Mutating a minibinder against a Bacillaceae single-stranded DNA-binding protein

The target is a single-stranded DNA-binding protein from Bacillaceae: MGDINRCIVSGRLVKNPTLYYIERNNEQVAVCQFSIASDRGHRKNPNYIDIVVWREYGESCANHLVAGQEVTVDGKIVTRFRIDNGKNIKITELHAEEVKFGQKPKNESK

The starting binder is: GMSLREKFEEIMEEVIREAERRGYRLLPNAREEMENFVNNFLTFYREYGDEDRSEESVLRSFRRSFKFFLRHYIERR

In silico complex, binder last:
Amino acid sequence: MGDINRCIVSGRLVKNPTLYYIERNNEQVAVCQFSIASDRGHRKNPNYIDIVVWREYGESCANHLVAGQEVTVDGKIVTRFRIDNGKNIKITELHAEEVKFGQKPKNESK
Amino acid sequence: GMSLREKFEEIMEEVIREAERRGYRLLPNAREEMENFVNNFLTFYREYGDEDRSEESVLRSFRRSFKFFLRHYIERR
Repeated sequence: MGDINRCIVSGRLVKNPTLYYIERNNEQVAVCQFSIASDRGHRKNPNYIDIVVWREYGESCANHLVAGQEVTVDGKIVTRFRIDNGKNIKITELHAEEVKFGQKPKNESK
Repeated sequence: GMSLREKFEEIMEEVIREAERRGYRLLPNAREEMENFVNNFLTFYREYGDEDRSEESVLRSFRRSFKFFLRHYIERR
């Protein structure tokens, strides 16, 4: 058993989700990615949090969530690295175990 | 032979041509977002994908991912 790692946040999608398929254990697996803007109350700027949802649940999120829609996400923080112009860039993402779909925006995005 | 990135480009153009034949066109910033999409796909694939993956598998995964991506970046002519 590893260290405790749990994170629960709410916010609104910044834009429509992106869905990727990758091969793991000889099968195609879905990975849904989106960012939420999480309000800090009276502060000027929200917290922007990157969300990842795996597999069939990820496909469901990608097909049903839209920009501006409220969500509550419960999951674990995971980091990874990307090489960008020769520099090692750390990426921090919340890997969702649950996503509660909330209110859609009044004007639906296309 | 062609590089992997050249093969991705070929796939993207093929899928776009199919959408155009069905009466769609790209949204204005689609080309810029395509570059971000490719980079993110490769990052996710490298981090989480099988180490012994075949090129055929990578191309198949890329095509499926790009078809979904394009849904958000096309409009009816």

All structures and binding effects described here are computed predictions, and none has been measured.

1. The binder's E47 rests against target R80, while its Y48 lies against W54, R80 and H95 and hydrogen-bonds to H95 and, through its backbone, R24. True or false: changing E to L at position 47 and Y to Q at position 48 would favor binding. False; it is predicted to disfavor binding strongly. L47 reaches target R80, R82 and I91, but Q48 touches only I22. Losing the tyrosine's contacts probably outweighs anything leucine adds.

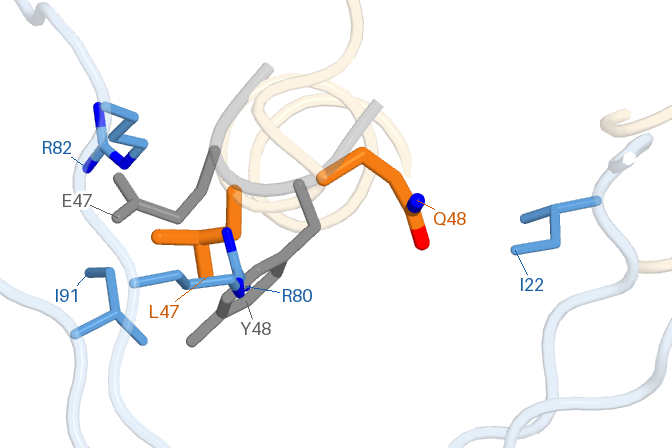
Y48Q and E47L near target I22, R80, R82 and I91, with the old binder overlaid on the new pose, old side chains gray, new ones orange and target residues blue. Only one of the repeated predictions is pictured each time, with dashes for its possible hydrogen bonds; the description keeps to bonds found in a majority of the models.

2. Binder Y48 sits by target W54 and H95, and R71 hydrogen-bonds to target N63. Does changing Y to K at position 48 and R to M at position 71 reduce affinity? Yes, predicted affinity falls sharply. K48 forms a salt bridge with target E93 but sits near the like-charged R80, and M71 finds no lasting partner. Contacts with target K15 and T18 also vanish. An ion pair seems a poor substitute for the ring, though either mutation could contribute.

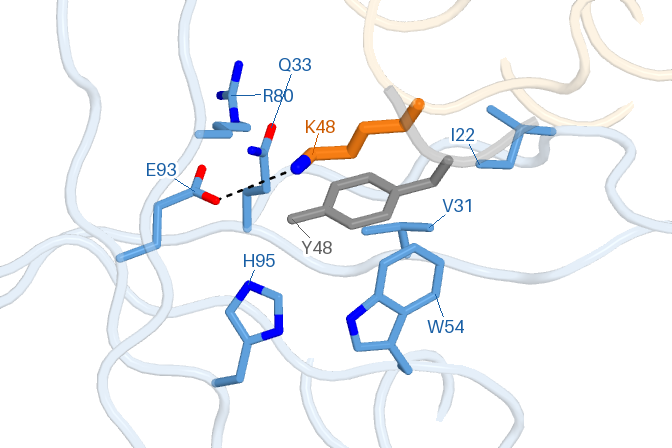
Y48K with target W54, R80, E93 and H95.

3. Binder E47 touches target R80, and R64 lies along Y21, hydrogen-bonds to Q28 and forms a salt bridge with E59. After E to P at position 47 and R to E at position 64, does the binder bind more or less avidly? Much less avidly, the prediction suggests. P47 only grazes R80, and E64 keeps just Y21. Proline may distort helix 2, and the charge reversal removes an attraction to E59.

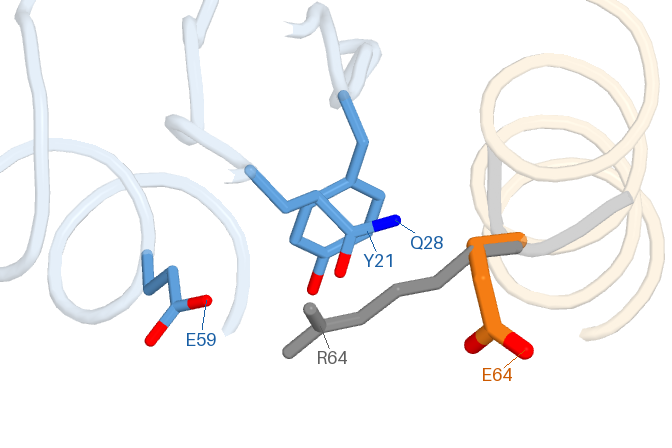
R64E with target Y21, Q28 and E59.

4. Binder F41 leans on target Y20, and E47 on R80. How do F to T at position 41 and E to Y at position 47 affect recognition of the target? Predicted recognition suffers. Y47 reaches target R82 and the I83 backbone. T41 still touches Y20, but binder F37 and N40 no longer do, and the salt bridge to target K15 disappears. The smaller threonine may loosen the cluster around Y20.

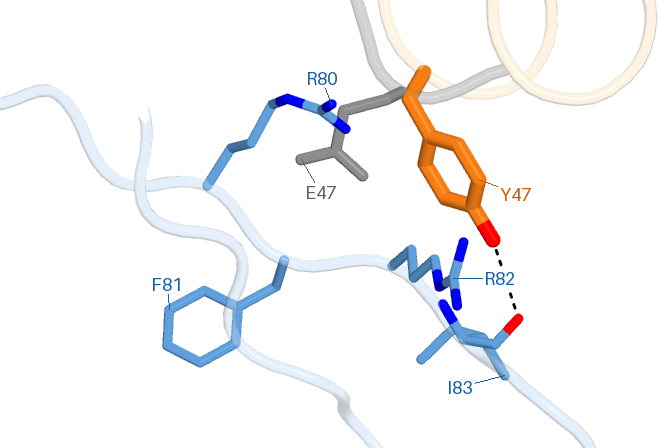
E47Y near target R80, R82 and I83, with the old binder overlaid on the new pose.

5. The binder's loop residue D50 touches target R24 and hydrogen-bonds to the backbone of E23, N25 and N26, while R60 only brushes Q28. Should D to I at position 50 and R to N at position 60 go into affinity maturation? No; they are predicted to undermine binding. I50 merely skims E23, and N60 stays marginal. The likely cost is the lost hydrogen bonding, since isoleucine's side chain cannot accept bonds from a backbone.

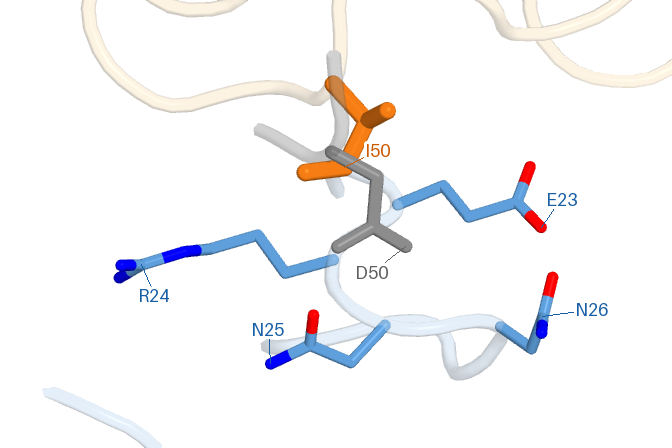
D50I with target E23, R24, N25 and N26.

6. Binder R60 hardly meets target Q28, and H72 touches and hydrogen-bonds to N16. Is binding lost with R to V at position 60 and H to Y at position 72? No, predicted binding is preserved at about the same level. V60 remains peripheral, and Y72 stays against N16 while bonding to the target's A62 backbone, perhaps an even trade. The starting design remains the running best.

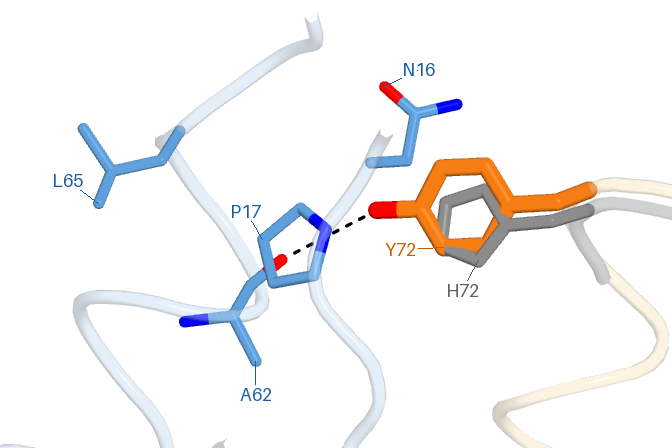
H72Y with target N16, P17, A62 and L65.

7. Binder Y48 contacts target R24, W54, R80 and H95, and R71 bonds to N63. True or false: Y to A at position 48 with R to W at position 71 would favor binding. False; the pair is expected to disfavor it heavily. A48 retains R24 and W54 but cannot reach R80 or H95, and W71 has no stable contact. Tyrosine's reach again looks important, although the lost N63 bond may share the blame.

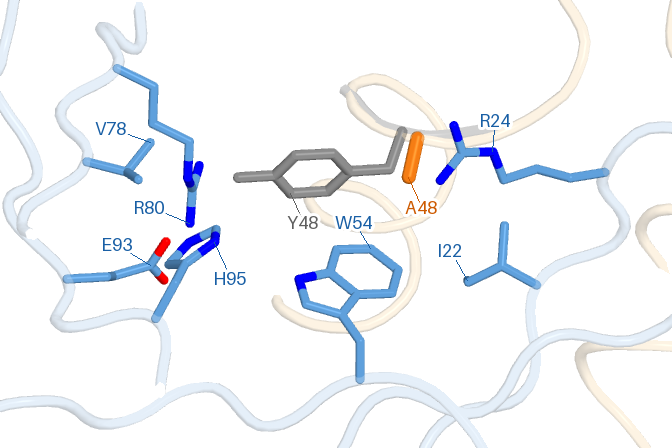
Y48A with target R24, W54, R80 and H95.

8. Binder E47 rests on target R80, and S61 hydrogen-bonds to Q28. Does changing E to A at position 47 and S to D at position 61 reduce affinity? No, it raises predicted affinity, and this candidate becomes the running best. A47 scarcely touches R80. D61 keeps the Q28 bond, meets Y21 and I22, and bonds to the E23 backbone. These additions plausibly outweigh repulsion from E23, and helix-friendly alanine may help too.

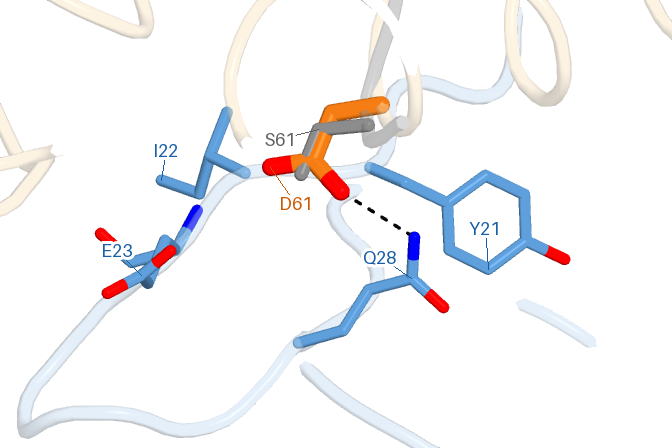
S61D with target Y21, I22, E23 and Q28.

9. Binder F44 covers target Y20, V31, Q33, V52 and R80, while Y48 contacts R24, W54, R80 and H95. After F to V at position 44 and Y to L at position 48, is binding more or less avid? Less avid than the running best, by prediction. V44 keeps only Y20, and L48 only R24 and W54. These smaller side chains probably leave the target's strand surface underfilled, and leucine has no hydroxyl to offer H95.

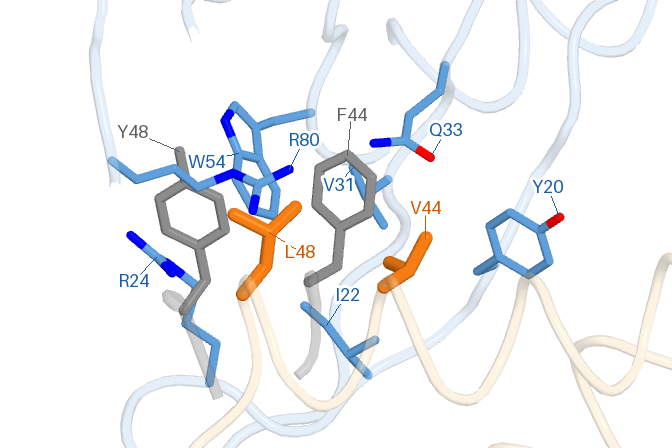
Y48L and F44V with target Y20, R24, V31, Q33, W54 and R80.

10. Binder N40 touches target Y20, and F68 sits against L19 and A62. What do N to S at position 40 and F to H at position 68 do to recognition? Predicted recognition looks essentially the same, so neither is kept. S40 still meets Y20, and H68 holds the old contacts while hydrogen-bonding to target N63. That bond may simply offset lost hydrophobicity or a cost from serine.

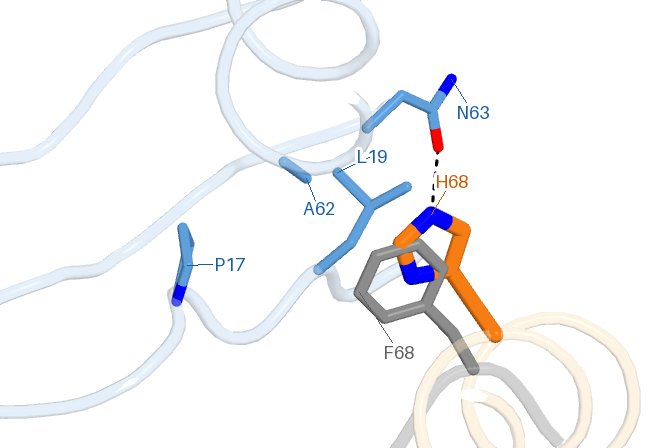
F68H with target L19, A62 and N63.

11. Binder G49 grazes target I22 and E23, and D50 grips the stretch from E23 to N26. Should G to H at position 49 and D to Y at position 50 go into affinity maturation? No; they are predicted to undermine binding severely. Neither new residue settles against the target, and binder Y45 loses its hold on E23. The loop probably depends on glycine's flexibility, aspartate's hydrogen bonds, or both.

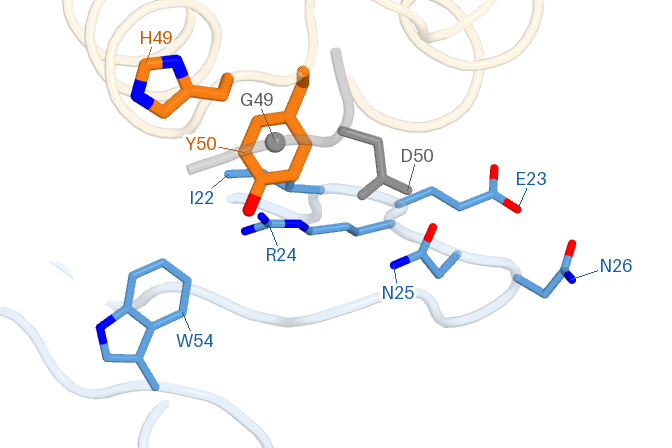
D50Y and G49H with target I22 and E23 through N26.

12. Binder F68 contacts target L19 and A62, and H72 bonds to N16. Is binding lost with F to H at position 68 and H to Q at position 72? No, the prediction shows a gain, and both join the running best. H68 keeps L19 and bonds to N63, while Q72 bonds to the target's P17 backbone. Since H68 brought no net gain alongside S40, glutamine or the pairing may be responsible.

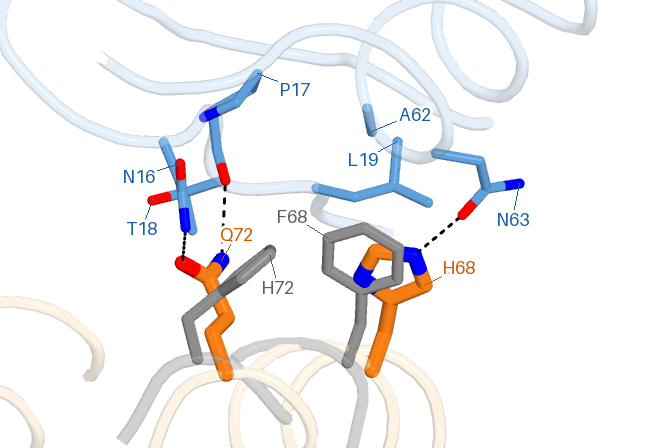
F68H and H72Q with target N16, P17, L19, A62 and N63.

13. Binder T43 only skirts target R80 and R82, and F44 lies over Y20, V31, Q33 and V52. True or false: relative to the running best, T to D at position 43 with F to M at position 44 would favor binding. True, as modelled, and both are carried forward. D43 forms salt bridges with R80 and R82, while M44 keeps Y20 and V31. Charge complementarity is the likeliest explanation, though the mutations are not tested separately.

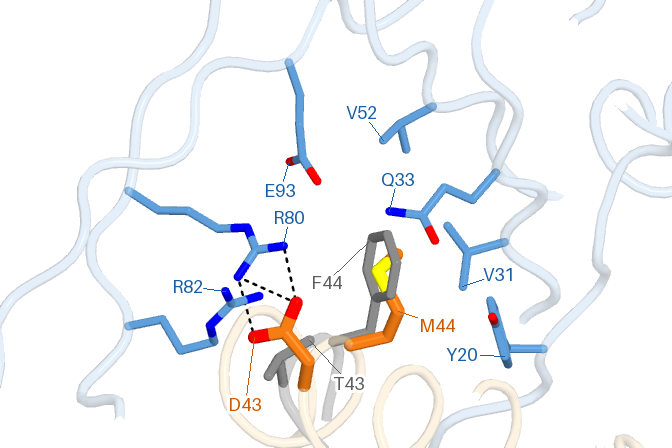
F44M and T43D with target Y20, V31, Q33, V52, R80 and R82.

14. Binder S57 hydrogen-bonds to target E23, and D61 touches Y21 and I22 while bonding to Q28 and the E23 backbone. Does changing S to K at position 57 and D to N at position 61 reduce affinity? No, predicted affinity stays about level, and the running best stands. K57 rests against E23 without a salt bridge. N61 keeps Y21 and I22 and bonds to E23 and Q28, suggesting that shape and hydrogen bonding matter more here than charge.

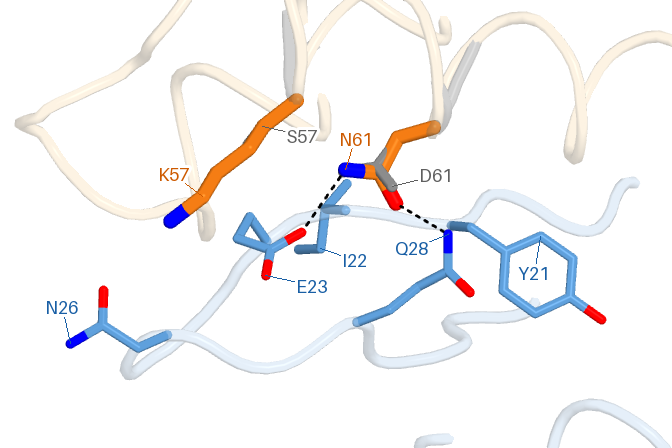
D61N and S57K with target Y21, I22, E23 and Q28.

15. Binder F37 lies against target T18 and Y20, and D61 bonds to E23 and Q28. After F to M at position 37 and D to Y at position 61, is binding more or less avid? Less avid, the calculation indicates. M37 loses T18, and Y61 touches Y21, I22, E23 and Q28 without hydrogen-bonding. Binder R60 also loses a salt bridge to E23 present in the running best. Bulk appears not to replace these polar links.

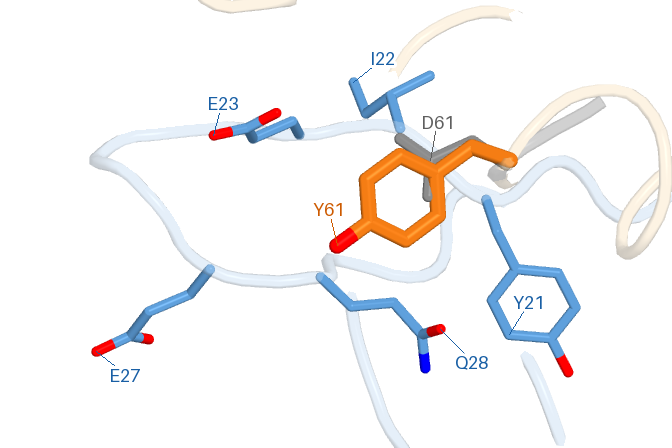
D61Y with target Y21, I22, E23 and Q28.

16. Binder R60 pairs with target E23, and D61 bonds to Q28 and the E23 backbone. How do R to E at position 60 and D to I at position 61 affect recognition? Predicted recognition suffers greatly. E60 has no lasting contact, I61 makes no hydrogen bonds, and binder Y45 loses its bond to the E23 backbone. Losing both the charge pairing and aspartate's bonds probably loosens this whole region.

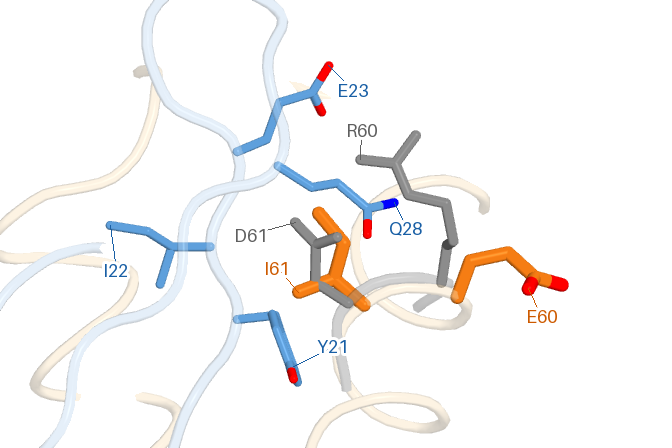
D61I and R60E with target Y21, I22, E23 and Q28.

The overall best is candidate 13, which carries D43, M44, A47, D61, H68 and Q72. It is predicted to bind far better than the start, with a confidently modelled interface.

Its sequence is: GMSLREKFEEIMEEVIREAERRGYRLLPNAREEMENFVNNFLDMYRAYGDEDRSEESVLRDFRRSFKHFLRQYIERR

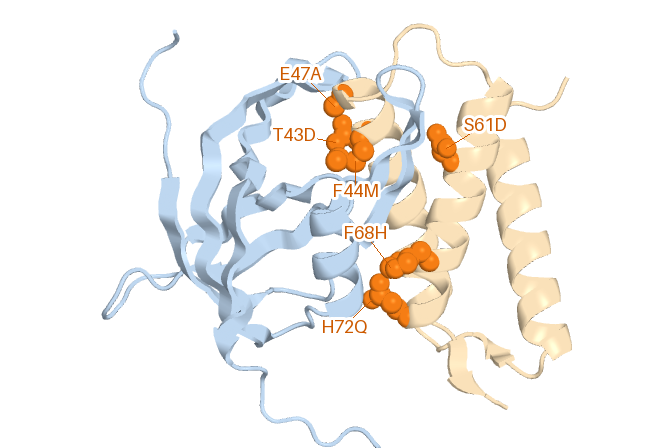
The final complex, with the target pale blue, the binder pale orange and side chains that differ from the start as orange spheres.

So what does this target want from a binder? Because the mutations come in pairs, single-position preferences are inferences. On helix 2, the predictions favor F37, F41 and a sizeable hydrophobic residue at 44 around target Y20, an acid at 43 facing R80 and R82, and tyrosine at 48 against W54, R80 and H95. Alanine suffices at 47.

Along the target's Y21 to Q28 stretch, they favor binder Y45, the G49 and D50 loop, and a compact hydrogen-bonding residue at 61, either aspartate or asparagine. They also favor arginines at 60 and 64, opposite target E23 and E59. Further along helix 3, the H68 and Q72 pair suits target N63, N16 and P17.

The predictions argue against replacing Y48, placing proline at 47, reversing the charge at 60 or 64, and trading the hydrogen bonds at 50 or 61 for hydrophobic bulk.